A helix-borne tryptophan is the most distinctive residue at the site examined here on TusB, a sulfurtransferase complex subunit from Saccharospirillum. The binder was a nanobody of 122 residues, numbered sequentially along its chain. All structures and changes in binding were predicted computationally, and none was confirmed by measurement.

Target sequence: MAFLTLTQPPTPRQLALFHVWLTSEDRLLLREDARVMIWQPNPTEAQGYIRESDAQALGGERHPDWALINDADWVEMTQQQHPVVTW

Starting nanobody sequence: EVQLQASGGGLVQAGGSLRLSCAASGSGVRISDAAWYRQSPGKERELVAKSAGGTTTYADSVKGRFTISNDAAKNTVDLQMNSLKPEDTAVYYCNAELPFYLDGLKLILHVWGQGTQVTVSS

Backbone model:
């Protein structure tokens, strides 16, 4: 189980690797250029997230596959991840 | 198998100083951005200091007393704590962003270290 940040949209080849590597127990946060992915369904197996402030700055509309998180959510989710996130 | 090791805590008198260190170990990973948080019993973890993109930020309660610094050669991030007060008593945790690449795609892993206890007595 991992919590990962994606900074750019994946190419189709990179996405195929995601299907091998990520599972439904993993979490994926969109930042930077990857934030454009919020308009489309989540193409990965992982649980998808975007920061509340980022979603609002992009106009507030998003595909329901991408859940909102704030800083407190981020801290709680990352500190409760075991064992992949902590070492 | 990436690990963060936090160290440097202990018992100190009010007005004293401590230096906390957070070291990343594991194959080929480097700390890109880092932060120190602290947590007192019954409270949520709070941000103390953050080093990101060449910029440092501090909680208001520690400004002028605490300094976060990077050492890229040692792959560590340190927190110098001066003029300590009893209210600084807490478990201190480091958090780091560790970039890695999958077929040329940059991803960021978020990692927490084990806590180190800081106790400031009056």

In the starting model, that tryptophan, Trp74, met Asn95 and His110 of the binder's CDR3 loop. Binder framework residues Tyr37, Arg45 and Trp112 lay against the neighbouring helical surface formed by target Val75, Thr78 and Gln79. The rest of the CDR3 contacts covered the target strand from Phe3 to Leu6, the loop after it, and a helical face running from Arg13 through Phe18 to Trp21. Each variant was made from the current lead, initially the starting design, and compared with it. Mutations always refer to the binder.

## Variant 1: Leu107Thr

Leu107Thr was predicted to impair binding and was not kept. This CDR3 leucine had rested against target Leu6 and Phe18, whereas threonine reached only Phe18. Binder Leu102, Asp103 and His110 also lost contacts. A shorter, partly polar side chain probably covered this hydrophobic patch less well.

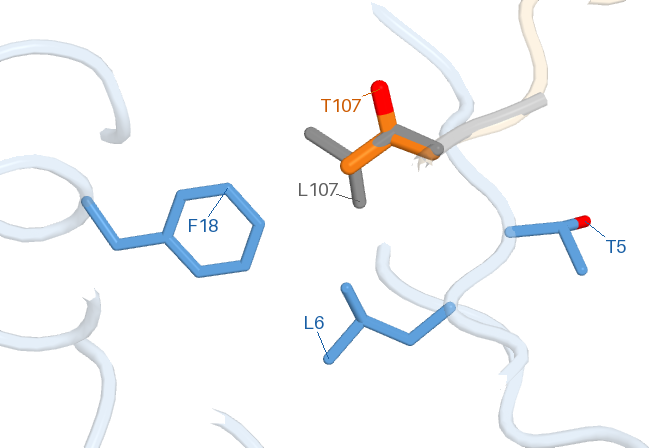
Leu107Thr near target Thr5, Leu6 and Phe18, with the old side chain in gray, the new one in orange and target residues in blue. Only one of the repeated predictions is pictured each time, with dashes for its possible hydrogen bonds; the text follows the consensus of the predictions, so the two can differ.

## Variant 2: Thr55Ile

Thr55Ile left predicted binding about the same, and the lead was unchanged. Neither residue at this CDR2 position made steady contact with the target, so the added hydrophobic surface apparently had nothing to bury against. Binder Arg45 lost its contact with target Val75 at no evident cost.

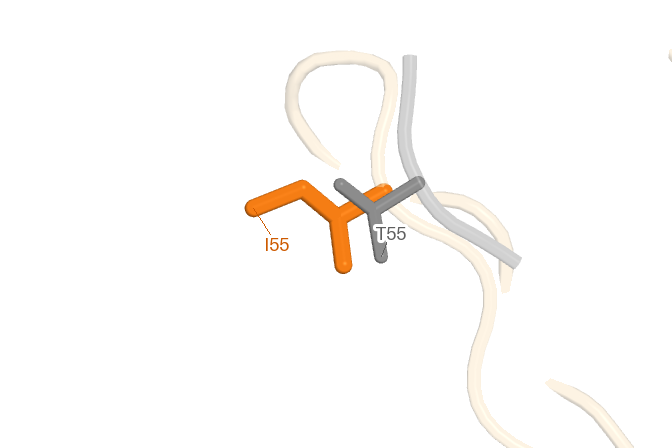
Thr55Ile, with no target residue close enough to be drawn.

## Variant 3: Gly104Ser

Gly104Ser was predicted to be harmless but offered no gain and was not adopted. Serine, like glycine, only grazed target Gln14, suggesting that this CDR3 position had room for a small side chain but little use for it. The hydrogen bond from binder Arg45 to target Gln79 disappeared.

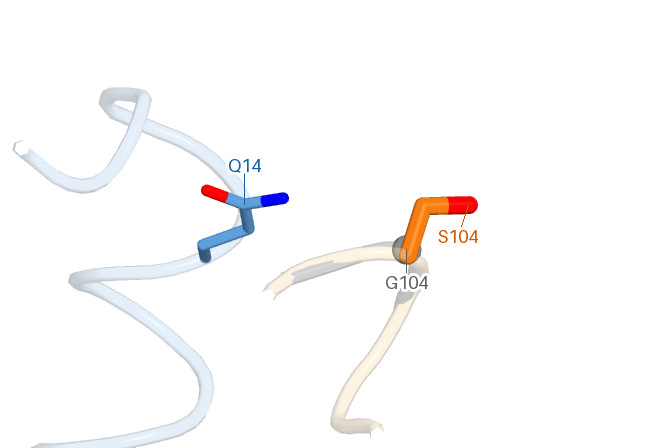
Gly104Ser beside target Gln14.

## Variant 4: Leu105Glu

With Leu105Glu, the modelled interaction became far weaker, and the mutation was discarded. The CDR3 leucine had nestled among target Leu6, Gln8, Pro10, Gln14 and Phe18. The glutamate variant could not be placed reliably on the target, so its contacts were unknown. Burying a charge in this largely nonpolar niche was a plausible cause.

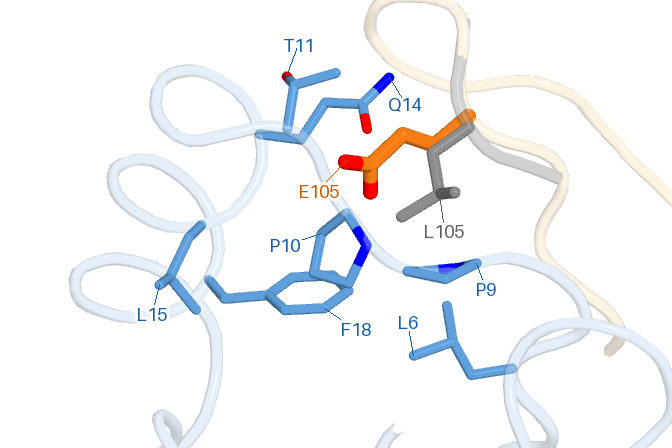
Leu105Glu laid onto the earlier design's pose, with target residues including Leu6, Pro10, Gln14 and Phe18.

## Variant 5: Phe100Ile

Phe100Ile had little effect on predicted binding and was not retained. The CDR3 phenylalanine had contacted target Leu4 and Trp21, while isoleucine lay against Trp87 instead. The backbone hydrogen bond from binder Lys106 to target Thr7 was lost. One hydrophobic contact seemed able to stand in for another here.

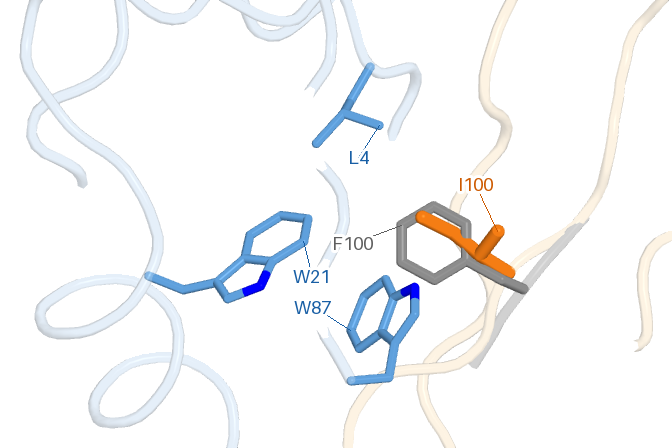
Phe100Ile with target Leu4, Trp21 and Trp87.

## Variant 6: Leu107Asp

Leu107Asp was predicted to be very harmful and was dropped. Leucine had covered target Leu6 and Phe18, but with aspartate no dependable binding arrangement emerged. A carboxylate is costly to strip of water, and these nonpolar side chains could presumably offer nothing in return.

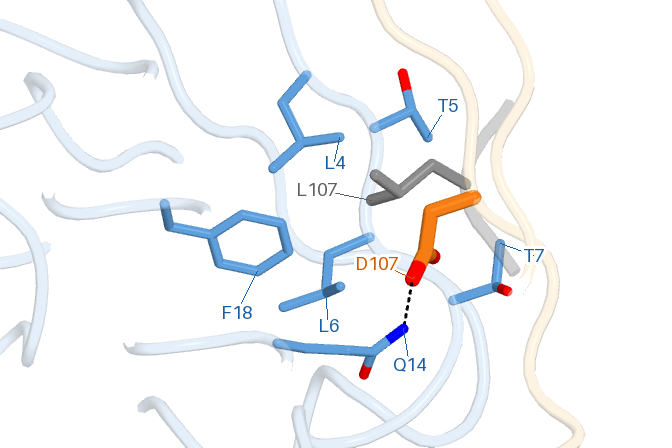
Leu107Asp with target residues including Leu4, Leu6 and Phe18.

## Variant 7: Leu105Thr

Leu105Thr weakened the modelled interaction, so the lead stood. Threonine stayed against target Gln14 and Phe18 and formed a hydrogen bond to Gln14, but gave up Leu6, Gln8 and Pro10. Binder Leu102, Asp103 and Lys106 also lost contacts. The new bond apparently did not compensate for leaving the niche partly unfilled.

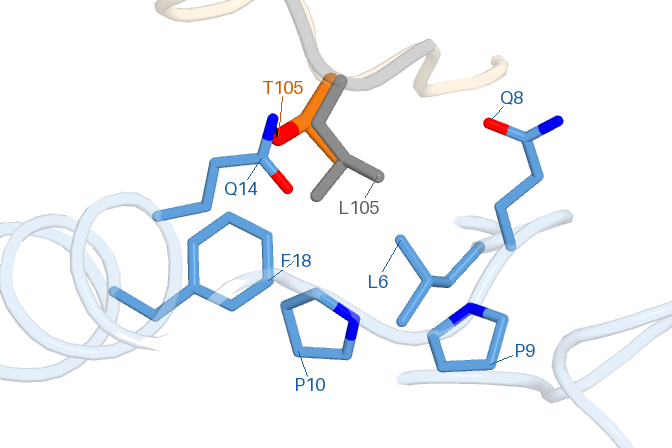
Leu105Thr among target Leu6, Gln8, Pro10, Gln14 and Phe18.

## Variant 8: Phe100Met

Phe100Met was predicted to be neutral and was not carried forward. Like isoleucine, methionine exchanged target Leu4 and Trp21 for Trp87, while binder Asp103, Lys106 and Ile108 each shed a contact. Together, these variants suggested that position 100 accepted different hydrophobic shapes and did not require an aromatic ring.

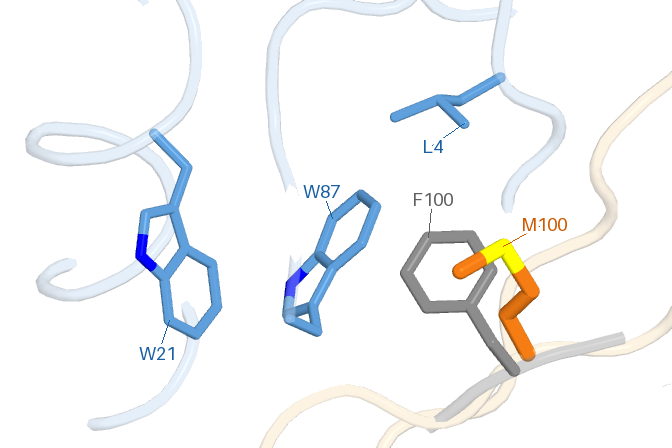
Phe100Met with target Leu4, Trp21 and Trp87.

## Variant 9: Ile108Tyr

Predicted binding was essentially unchanged by Ile108Tyr, and isoleucine stayed. Both CDR3 residues formed a backbone-to-backbone hydrogen bond with target Thr5 and leaned against Thr7, although binder Arg45 lost its bond to target Gln79 in the variant. Main-chain pairing with a strand can survive a change of side chain, which may explain the tolerance.

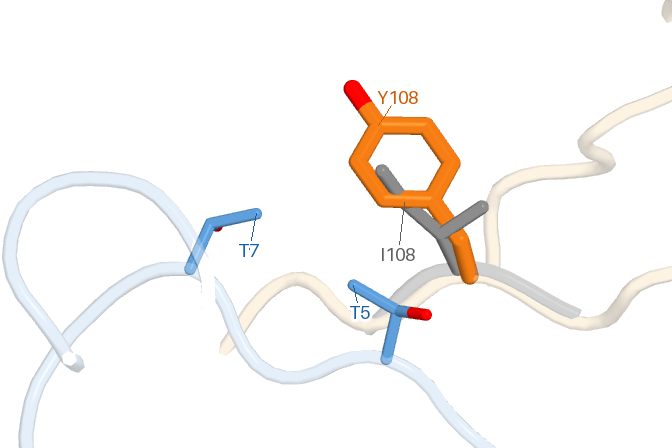
Ile108Tyr beside target Thr5 and Thr7.

## Variant 10: His110Ala

His110Ala was predicted to improve binding, and this variant became the current lead. The CDR3 histidine had contacted target Phe3, Thr5, Trp74 and Thr78, with a hydrogen bond to Thr5. Alanine kept Trp74 and Thr78 and gained a backbone hydrogen bond to Gln81, while binder Glu97 came into contact with Trp74. Removing a bulky polar ring may have let CDR3 settle more comfortably against the helix, outweighing the lost contacts.

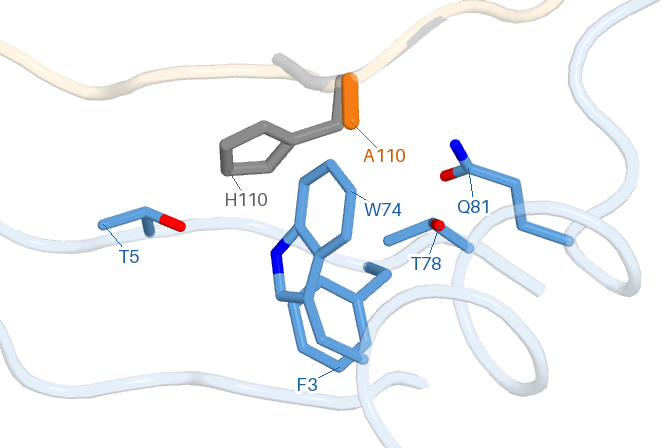
His110Ala with target Phe3, Thr5, Trp74, Thr78 and Gln81.

## Variant 11: Ile108Leu

Ile108Leu made no clear difference to predicted binding, so the lead kept His110Ala alone. Leucine preserved the main-chain bond to target Thr5 and the contact with Thr7, and also packed against Thr5. The extra contact brought no evident benefit, as might be expected from swapping isomers of similar hydrophobicity.

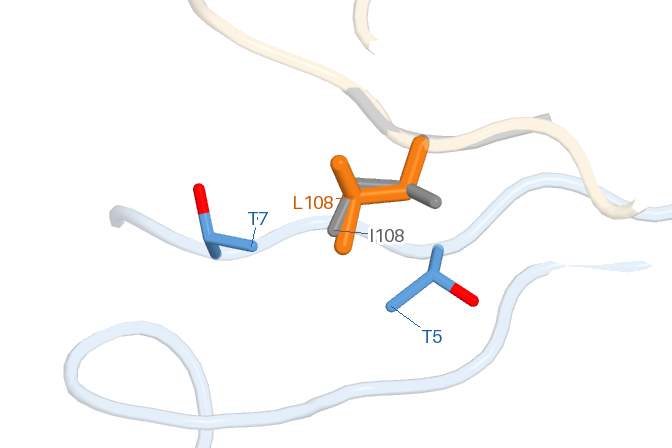
Ile108Leu beside target Thr5 and Thr7.

## Variant 12: Asn95His

Asn95His was predicted to be harmful and was rejected. In the current lead, this asparagine at the base of CDR3 only brushed target Trp74. Histidine made firmer contact, but binder Glu97 lost its own contact with that tryptophan. The larger ring may have displaced a more useful neighbour.

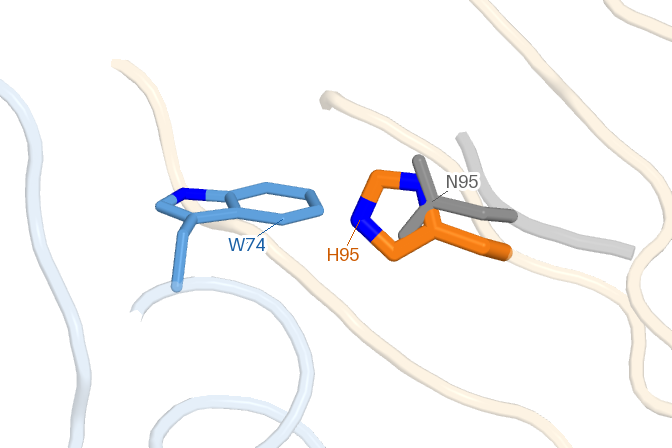
Asn95His beside target Trp74.

## Variant 13: Leu107Asn

The modelled interaction grew much weaker with Leu107Asn, which was set aside. Leucine's packing against target Leu6 and Phe18 gave way to glancing contacts with Phe18 and the stretch from Leu4 to Thr7. Because asparagine is uncharged, the losses at this position could not be blamed on charge alone. Threonine, aspartate and asparagine together pointed to a need for hydrophobic bulk.

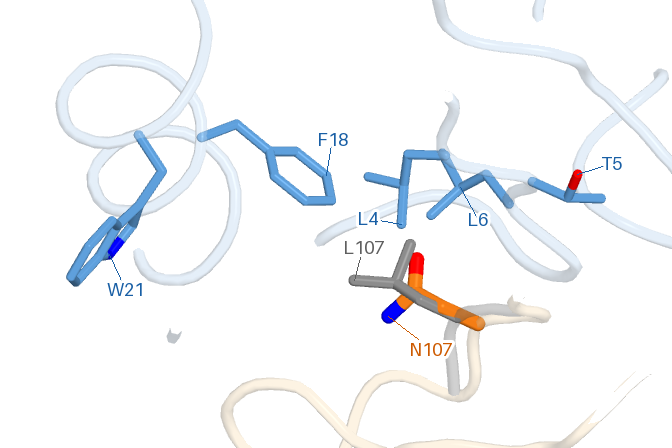
Leu107Asn with target Leu4, Thr5, Leu6, Phe18 and Trp21.

## Variant 14: Leu102Met

Leu102Met was predicted to be harmless, though no better, and leucine was retained. Both CDR3 side chains lay against Leu17 and Phe18 on the target helix. The flexible, nonpolar methionine apparently covered this surface about as well.

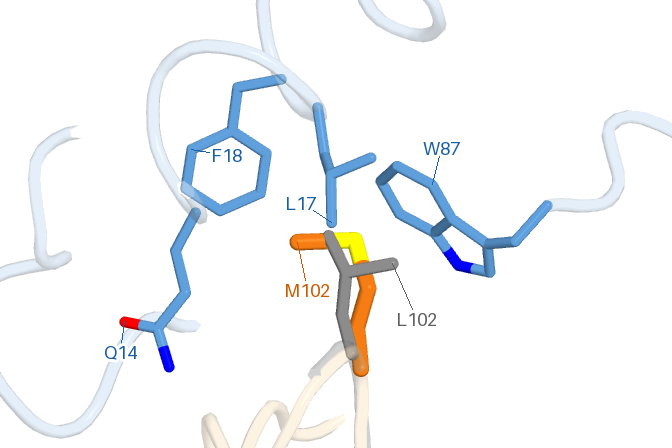
Leu102Met with target Gln14, Leu17, Phe18 and Trp87.

## Variant 15: Lys106Phe

Lys106Phe was predicted to impair binding and went no further. The CDR3 lysine had formed a backbone hydrogen bond to target Thr7, whereas phenylalanine only skimmed Leu6, Thr7 and Gln8. Binder Leu102 also lost target Leu17, and Asp103 lost its packing against Gln14. Since the Thr7 bond had vanished without penalty in the Phe100 variants, a wider disturbance of the loop seemed the likelier cause.

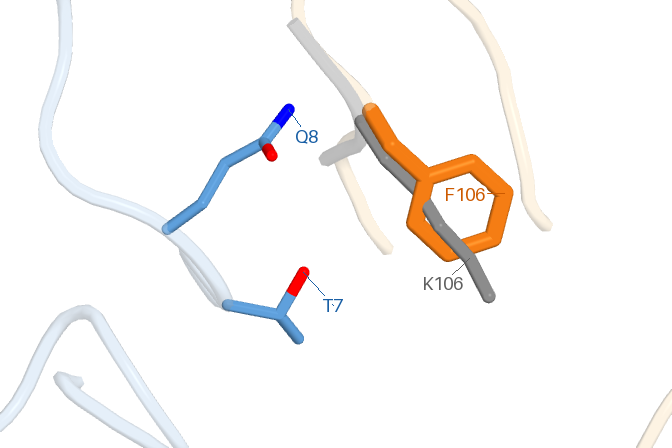
Lys106Phe beside target Thr7 and Gln8.

## Variant 16: Leu109Phe

Leu109Phe strengthened the modelled interaction and joined His110Ala in the current lead. The CDR3 leucine had rested on target Leu4, yet phenylalanine made only light contact with Phe3 and Leu4. The contacts therefore did not explain the gain. An effect of the larger ring on the shape of CDR3 was possible but remained speculative.

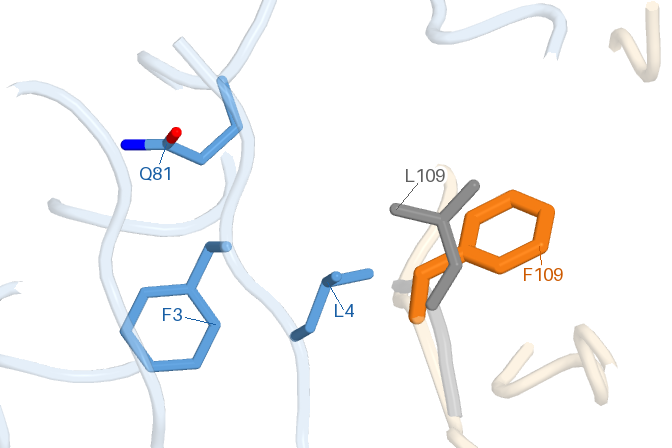
Leu109Phe with target Phe3, Leu4 and Gln81.

## Variant 17: Leu102Phe

Leu102Phe was predicted neither to help nor to harm, and the lead stayed as it was. Phenylalanine maintained the contacts with target Leu17 and Phe18 and extended to Trp21. As with methionine, the result suggested that nonpolar coverage of this helical face sufficed, with little reward for extra reach.

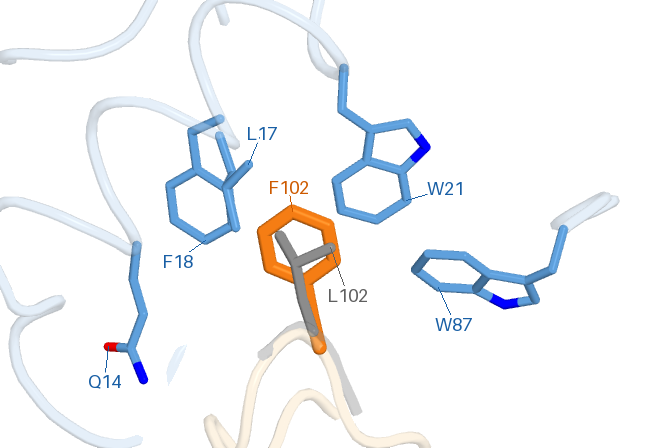
Leu102Phe with target Gln14, Leu17, Phe18, Trp21 and Trp87.

## Variant 18: Leu105His

Leu105His was predicted to impair binding severely and was not kept. Histidine contacted target Gln8 and Gln14 and hydrogen-bonded to Gln14, but lost Leu6, Pro10 and Phe18. Binder Arg45 also lost its bond to target Gln79. As with threonine, a bond at the polar rim seemed a poor substitute for filling the hydrophobic niche.

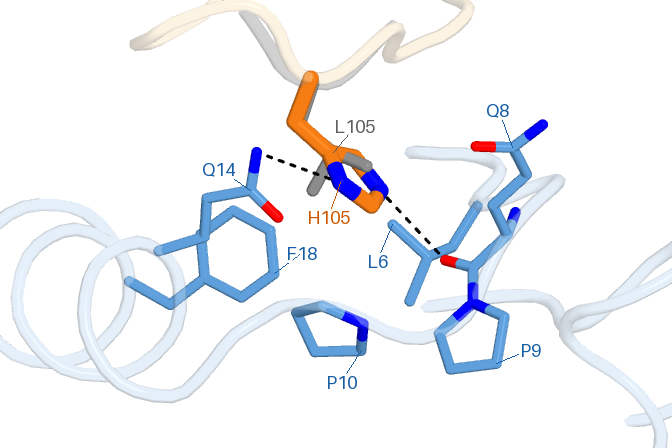
Leu105His among target Leu6, Gln8, Pro10, Gln14 and Phe18.

## Variant 19: Ile108Trp

Ile108Trp gave a weaker modelled interaction and was not adopted. The main-chain bond to target Thr5 survived, but the contact with Thr7 was lost, while binder Phe109 gained one with target Pro83. Isoleucine, leucine and tyrosine had all lain against Thr7, so the broad indole ring may have been too bulky to do the same.

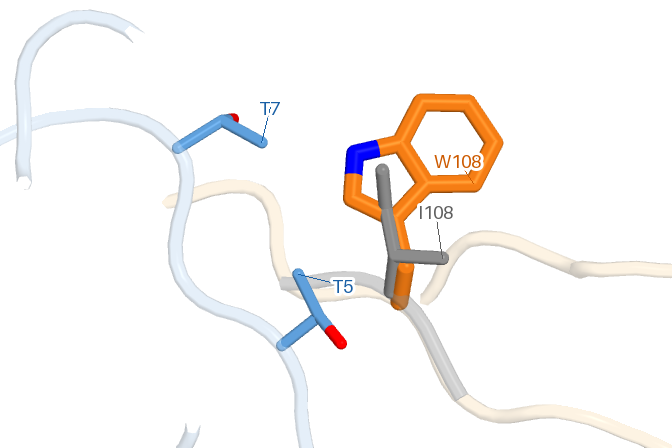
Ile108Trp beside target Thr5 and Thr7.

## Final design

The best design overall carried Leu109Phe+His110Ala and was predicted to bind far better than the starting nanobody.

Final sequence: EVQLQASGGGLVQAGGSLRLSCAASGSGVRISDAAWYRQSPGKERELVAKSAGGTTTYADSVKGRFTISNDAAKNTVDLQMNSLKPEDTAVYYCNAELPFYLDGLKLIFAVWGQGTQVTVSS

Its interface was modelled with moderate confidence. Salt bridges joined binder Glu97 to target Arg31 and binder Asp103 to target Arg13, and binder Phe100 lay against target Trp87. The backbone bonds from binder positions 106 and 110 were not steady features of this model.

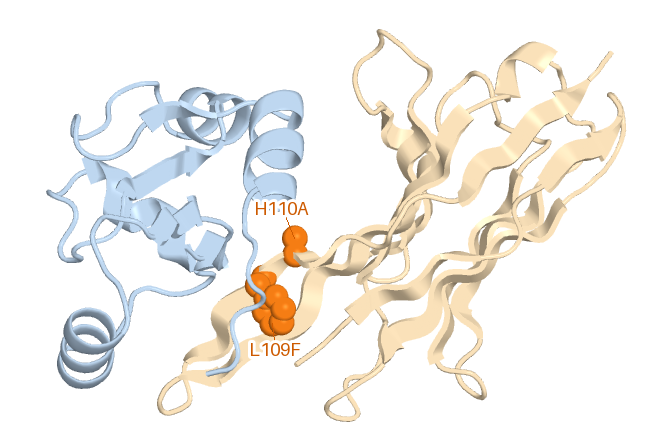
The final complex, with the target in pale blue, the binder in pale orange and the side chains that differ from the start as orange spheres.

## What the target favored

The predictions favored hydrophobic side chains at binder positions 105 and 107, covering target Leu6 and Phe18. Leucine served at both, and every polar or charged replacement was predicted to be harmful, even when it added a hydrogen bond. Positions 100 and 102 accepted each nonpolar alternative tried. Position 108 paired through its backbone with target Thr5 and suited isoleucine, leucine or tyrosine, which also contacted Thr7.

Near target Trp74 and Thr78, the models preferred a small alanine at binder position 110. They also preferred phenylalanine at 109, for reasons that stayed unclear. Framework Tyr37, Arg45 and Trp112 held the surface around target Val75, Thr78 and Gln79, and the acidic Glu97 and Asp103 met target arginines, although none of these binder residues was varied. Besides polarity at 105 and 107, the predictions argued against histidine at 95, phenylalanine at 106 and tryptophan at 108.